User: The target is a polymerase nucleotidyl transferase domain-containing protein from an Acidobacteriota bacterium.

Target sequence: MSGRQKYFQLNHEYPLFDEVGSIVAKTIGVVLQIAKSLKKLEGVQEAYLYGSFARNQQDSASDIDVLVVGNPKGGALAEEMRKLERRLGREINYTVLAPKEFESRRARKDAFLENVWHNKRVSLVGAA

Starting nanobody, numbered sequentially: QVQLVESGGGLAQAGGSLRLSCAASGRTFSIRTTAWFRQPPGKEREFVAAGSWRRGSPYYADSVKGRFTISRDNAKNTVYLQMNSLKPEDTAVYYCAASEAQFYSSPEQVLYWGQGTQVTVSS

Predicted complex (target, then binder):
Amino acid sequence: MSGRQKYFQLNHEYPLFDEVGSIVAKTIGVVLQIAKSLKKLEGVQEAYLYGSFARNQQDSASDIDVLVVGNPKGGALAEEMRKLERRLGREINYTVLAPKEFESRRARKDAFLENVWHNKRVSLVGAA
Amino acid sequence: QVQLVESGGGLAQAGGSLRLSCAASGRTFSIRTTAWFRQPPGKEREFVAAGSWRRGSPYYADSVKGRFTISRDNAKNTVYLQMNSLKPEDTAVYYCAASEAQFYSSPEQVLYWGQGTQVTVSS
């Protein structure tokens, strides 16, 4: 009887901790790669990771959700995001708001931005 | 590599309705969002509405919210803008736009523009 319970505890500790550690490491790698790419672009004032990746709740099918605040050239941004998608093996859903639009929506408590700000998010560029 | 062709513009009376269409062709697989912009006489091009080809609710400029509805027919690769309760200030050239971004409202984010369709609303 004790061997079965020790076996159960061992499986809980090793597989669960390894899987959680792997998920966190993949999230850190995603953050670093996206931040590096966005910092190459002119016009990106702030950028954030949000959604399942920011919460470390992603699965094999999860898209990466990114908010970009600024006025980058759309062609340059699209090209960098496609490069990131190929490197990361995942689609990146990105939203681009000009700074004035971002401030305006924040002030009127836009539902999308309220959701981003009331859940975990990770800064990629700019404001801490 | 993506072509956008608008249709459905014309003359309307204040309070009337028009439905604009935007047919997309070419390499459309990378397009995430189709949007409508408009350029009123003597003014800069301004955002009207955006609809995602994926998940997400459509988004509308405050000036058209409640009057305009964006929709999509995936089988026809066509996006529509239903314009109800038209006002003279809705007079503009309306442009279909496409981008790989999930959302945008700045013209600078547009990768492909249509040629535009004139909408004129008389009092």

Advisor: All structures and binding effects here are predictions; none of these binders has been made or tested.

User: Binder Q109, in CDR3, hydrogen-bonds to the target's P72 backbone and rests against V96. Say whether Q109N raises predicted binding.

Advisor: It doesn't; it lowers it. Asparagine keeps both contacts, and binder S105 gains a hydrogen bond to target A98's backbone, but binder Q102 leaves target N93. The shorter side chain may shift the loop.

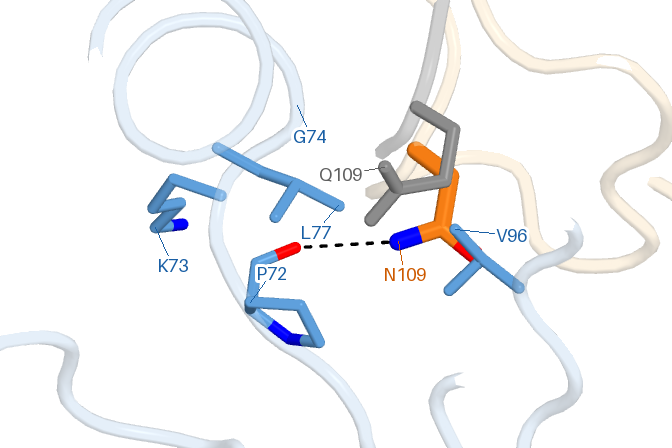
Q109N near target P72 and V96, with the old side chain gray, the new one orange and target residues blue. In every panel, a dashed line is a polar contact in that particular model; only those that persist from model to model count as bonds in the text.

User: CDR3's E108 shares a backbone hydrogen bond with target G74. How does E108S look for binding?

Advisor: Poor; predicted binding deteriorates. That bond survives, so the contacts don't explain the loss.

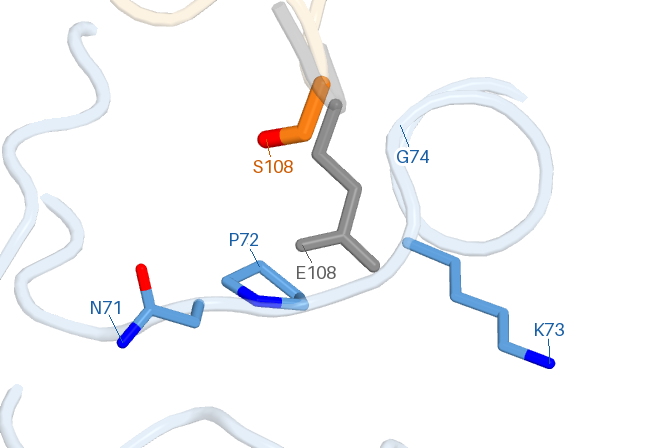
E108S near target K73 and G74.

User: CDR3's F103 lies against target T95, L97 and R105, backbone-bonded to V96. With F103L, would binding get stronger?

Advisor: No, it is predicted to weaken. Leucine retains T95 and V96 but loses L97 and R105. That may contribute, though size alone needn't decide it.

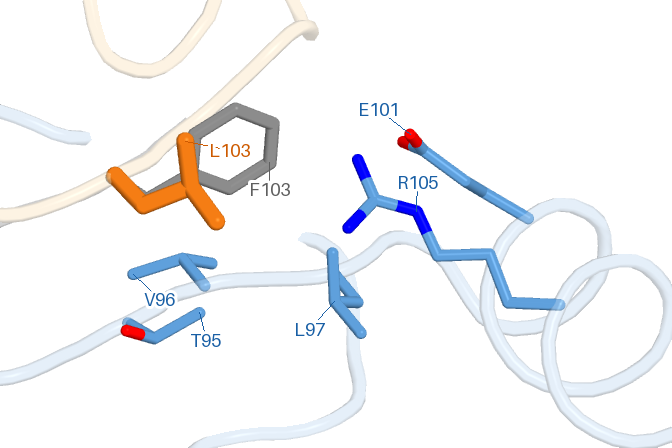
F103L near target T95, L97 and R105.

User: CDR1's S30 only grazes target R82. Say whether S30R raises predicted binding.

Advisor: It does, and S30R enters the baseline. Arginine lies along R82 and forms a salt bridge with target E85, which probably outweighs having two positive charges close together.

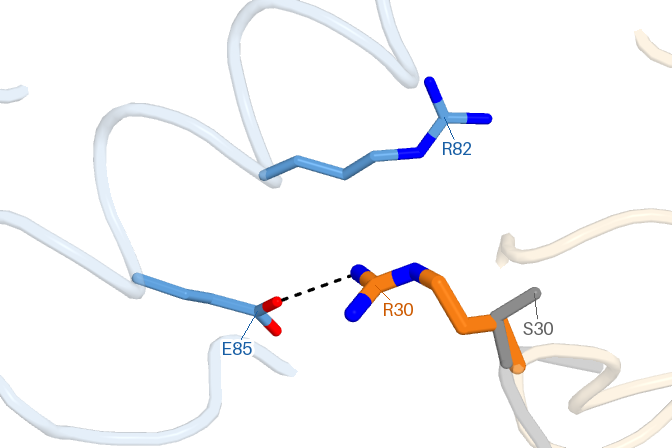
S30R near target R82 and E85.

User: Back at binder Q109, touching target P72 and V96, how does Q109H look?

Advisor: Unremarkable, with predicted binding about unchanged, so it is set aside. Histidine bonds to the target's G70 backbone and covers V96, L97 and A98, while binder Y59 replaces S105 as target E101's hydrogen-bond partner. The exchanges may cancel out.

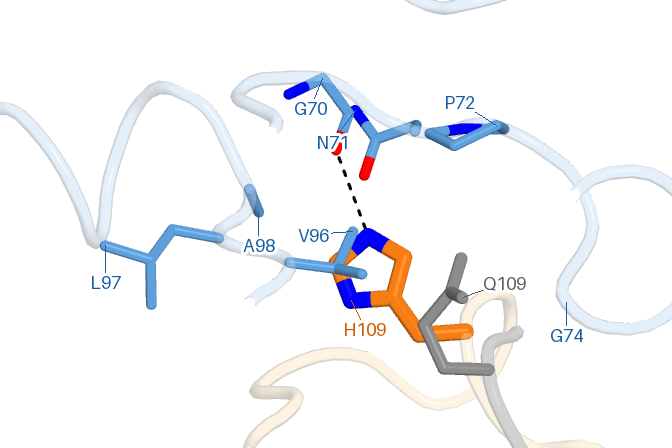
Q109H near target G70, V96, L97 and A98.

User: CDR2's Y59 leans on target R105 and hydrogen-bonds to R108; CDR3's L111 sits against target A78. Would Y59F+L111I strengthen binding?

Advisor: No, the prediction is weaker. Phenylalanine keeps R105 but lacks the hydroxyl for R108, isoleucine only brushes G74, G75 and A78, and binder S105 loses target E101. Either mutation could be responsible.

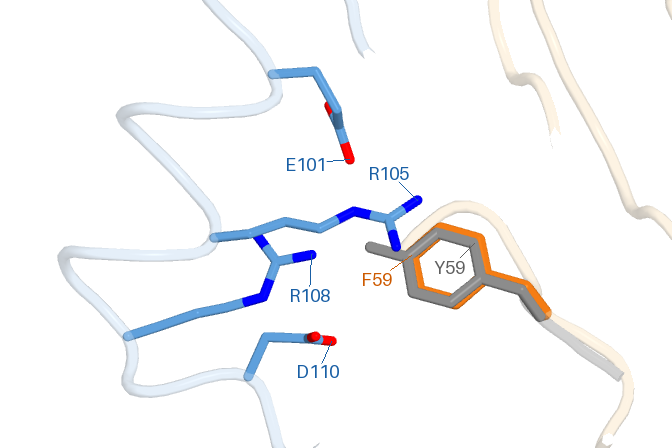
Y59F near target R105 and R108.

User: CDR3's Y104 hardly reaches target V96. Say whether Y104L raises predicted binding.

Advisor: It doesn't; binding is flat, and the baseline stands. Leucine makes no lasting contact, and binder F103 loses its backbone bond to V96. The ring itself seems to contribute little.

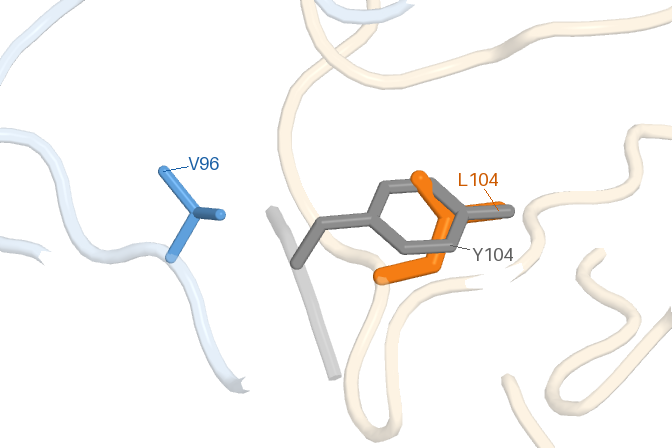
Y104L near target V96.

User: How does L111W look, replacing the binder's leucine against target A78?

Advisor: Very poor; predicted binding deteriorates sharply. No reliable bound arrangement emerges, so there are no contacts to interpret. Tryptophan may be too bulky against this helix.

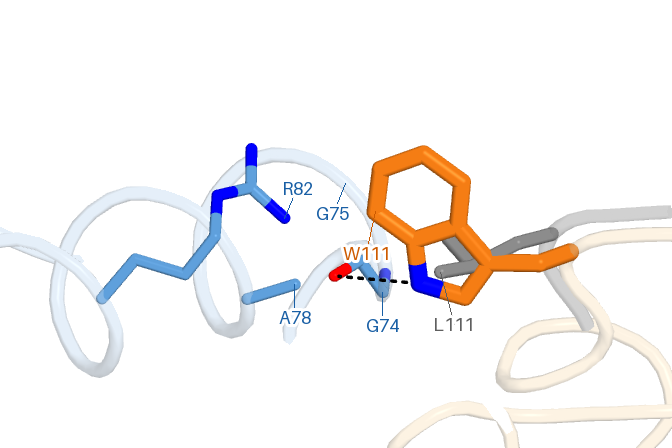
L111W near target G74, G75 and A78.

User: In CDR3, Q102 touches target N93 and F103 touches T95 and L97, with backbone bonds to Y94 and V96 respectively. Would Q102M+F103T strengthen binding?

Advisor: No, predicted binding stays about the same, and neither is kept. Only the L97 contact goes. Backbone pairing with this target strand probably tolerates varied side chains, though the mutations could offset each other.

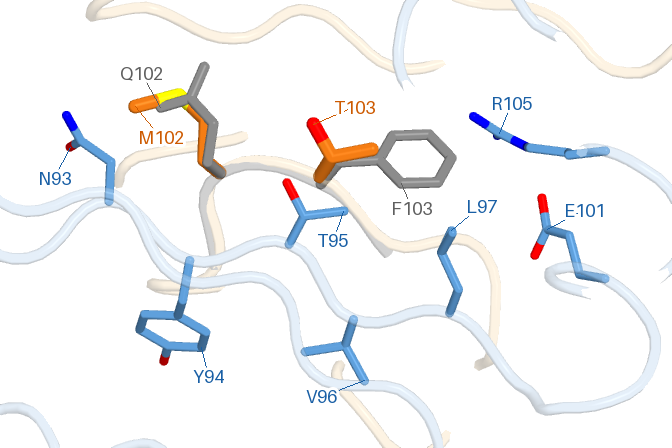
Q102M+F103T near target N93 through L97.

User: Say whether F103I alone, at that spot on target T95 and L97, raises predicted binding.

Advisor: It doesn't; binding is flat, so F103 stays. Isoleucine holds T95 and the V96 bond but loses L97, and binder Q102 leaves target N93. The ring appears dispensable here; the contacts don't explain why leucine fared worse on the starting design.

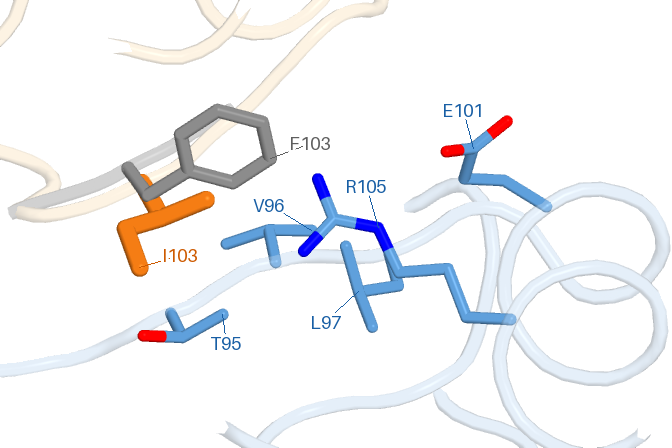
F103I near target T95, V96 and L97.

User: How does Q109Y look, replacing the binder's glutamine at target P72 and V96?

Advisor: Very poor; predicted binding falls steeply. Yet tyrosine hydrogen-bonds to N71 and the G70 backbone and presses against N71, P72 and V96. Those contacts don't explain the drop, though the large ring might strain the fit.

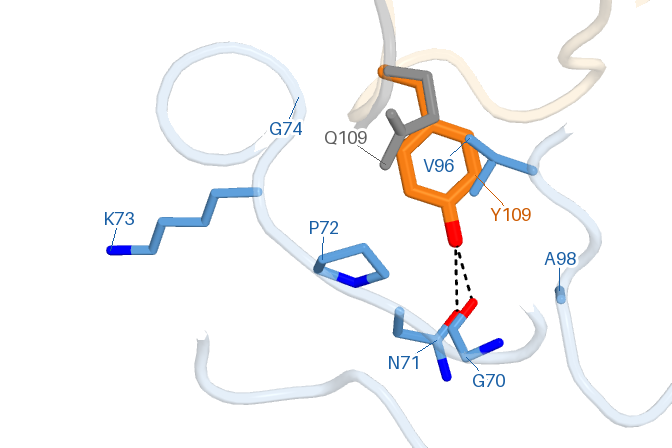
Q109Y near target G70, N71, P72 and V96.

User: Binder R30 lies along target R82 and pairs with E85. Would R30T strengthen binding?

Advisor: No, it is expected to weaken. Threonine has no stable target contact. Like the original serine, it is short and uncharged, suggesting that arginine's reach and charge matter.

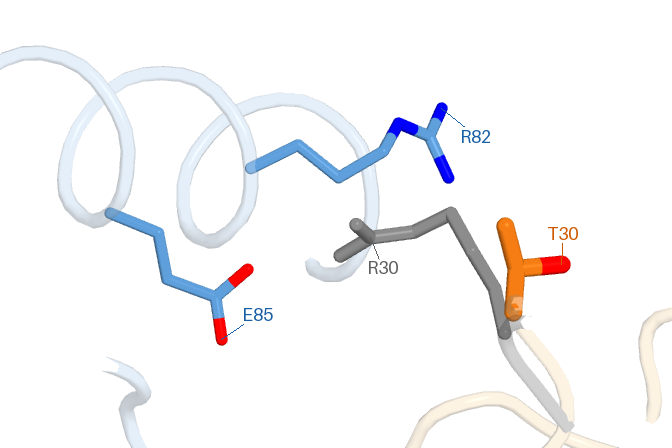
R30T near target R82 and E85.

User: CDR1's F29 makes no consistent target contact. Say whether F29S raises predicted binding.

Advisor: It doesn't; binding is flat, and F29 stays. Serine makes none either, so this position probably lies outside the interface.

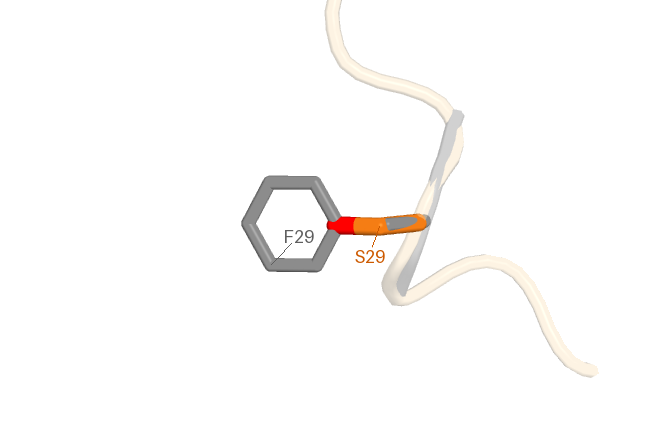
F29S, with no target residue close enough to draw.

User: How does L111Y look, where the binder's leucine meets target A78?

Advisor: Very poor; predicted binding drops heavily. Tyrosine contacts G74 and A78, and binder Y59 gains a hydrogen bond to target R105, but binder F103 loses target L97. As with tryptophan, a large ring may crowd the helix and displace CDR3.

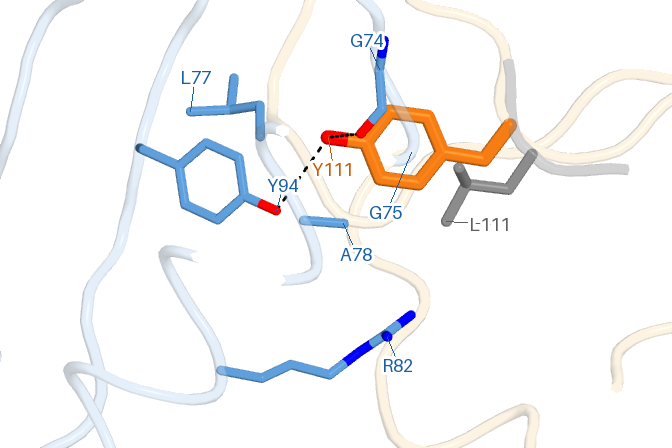
L111Y near target G74, G75 and A78.

User: Binder F103 touches target T95 and L97, and Q109 touches P72 and V96. Would F103Q+Q109H strengthen binding?

Advisor: Yes, it is predicted to get stronger, and both join the baseline. Q103 keeps T95 and the V96 backbone bond, trading L97 for a hydrogen bond to target R105. H109 bonds to the G70 backbone and covers V96, L97 and A98, while binder S105 loses its bond to target E101. Histidine alone was neutral, so the gain probably needs glutamine, by itself or in combination.

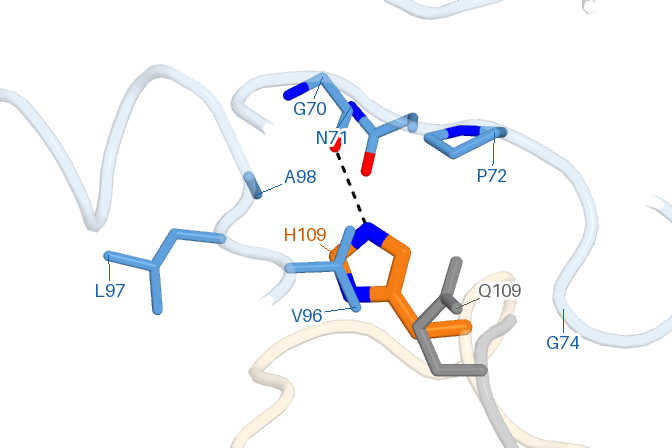
Q109H near target G70, V96, L97 and A98.

User: CDR3's S105 now only skims target V96, L97, A98 and E101. Say whether S105Y raises predicted binding.

Advisor: It does, so the baseline takes S105Y. Tyrosine settles against target L97, E101 and R105, although binder Q103 loses its bond to that arginine. The ring likely covers surface that serine was too small to reach.

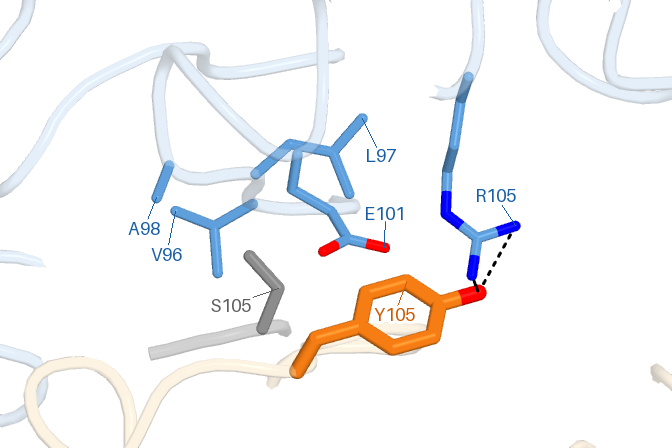
S105Y near target L97, E101 and R105.

User: CDR1's R32 forms a salt bridge with target E91, and both touches and hydrogen-bonds to N93. How does R32F look?

Advisor: Very poor; predicted binding deteriorates greatly, and the complex cannot be modelled with confidence. Phenylalanine offers neither charge nor hydrogen bonding, so a polar anchor is probably lost.

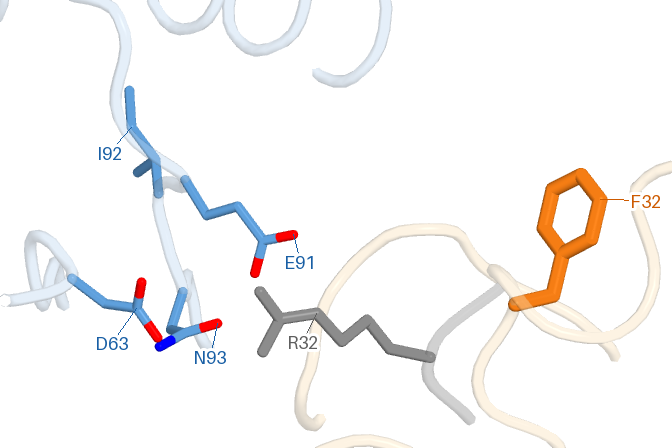
R32F near target D63, E91 and N93.

User: Binder Y104 has only marginal contact with target V96. Would Y104R strengthen binding?

Advisor: No, it is predicted to weaken severely. Arginine just brushes target R105. Binder H109 gains target N71, but binder R32 loses N93 and Q103 loses T95. Since leucine was tolerated, the added positive charge near R105 may be unsettling the interface.

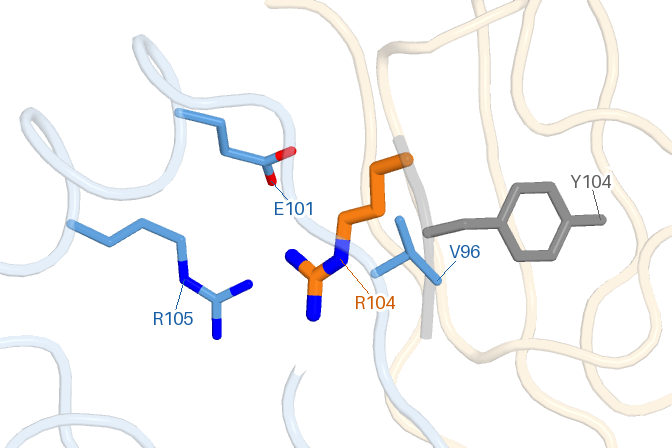
Y104R near target V96, E101 and R105.

User: Which design is best overall?

Advisor: The one carrying S30R+F103Q+S105Y+Q109H. Its interface is modelled confidently, and it is predicted to bind far better than the start.

Final sequence: QVQLVESGGGLAQAGGSLRLSCAASGRTFRIRTTAWFRQPPGKEREFVAAGSWRRGSPYYADSVKGRFTISRDNAKNTVYLQMNSLKPEDTAVYYCAASEAQQYYSPEHVLYWGQGTQVTVSS

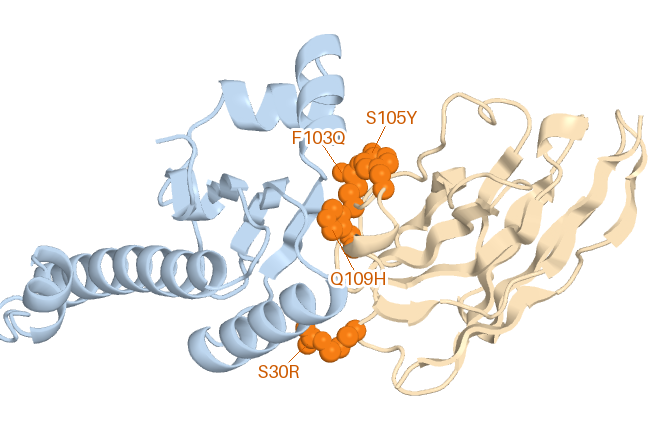
The final complex, with the target pale blue, the binder pale orange and side chains that differ from the start as orange spheres.

User: What does this target want from a binder?

Advisor: The predictions favor a CDR3 that pairs with the target's strand, through backbone bonds from binder 102 and 103 to Y94 and V96, supported by salt bridges. Binder R30 meets target E85, and R32 meets E91. Binder R54 also reaches E91, and E100 pairs with target R82, though neither was varied.

On the binder, they favor tyrosine at 105 against target L97, E101 and R105, glutamine at 103 together with histidine at 109, and keeping glutamate at 108 and leucine at 111.

They disfavor large aromatics at binder 111, tyrosine or asparagine at 109, leucine at 103, arginine at 104, and giving up the arginine at 30 or 32. Extra contacts alone do not ensure better predicted binding.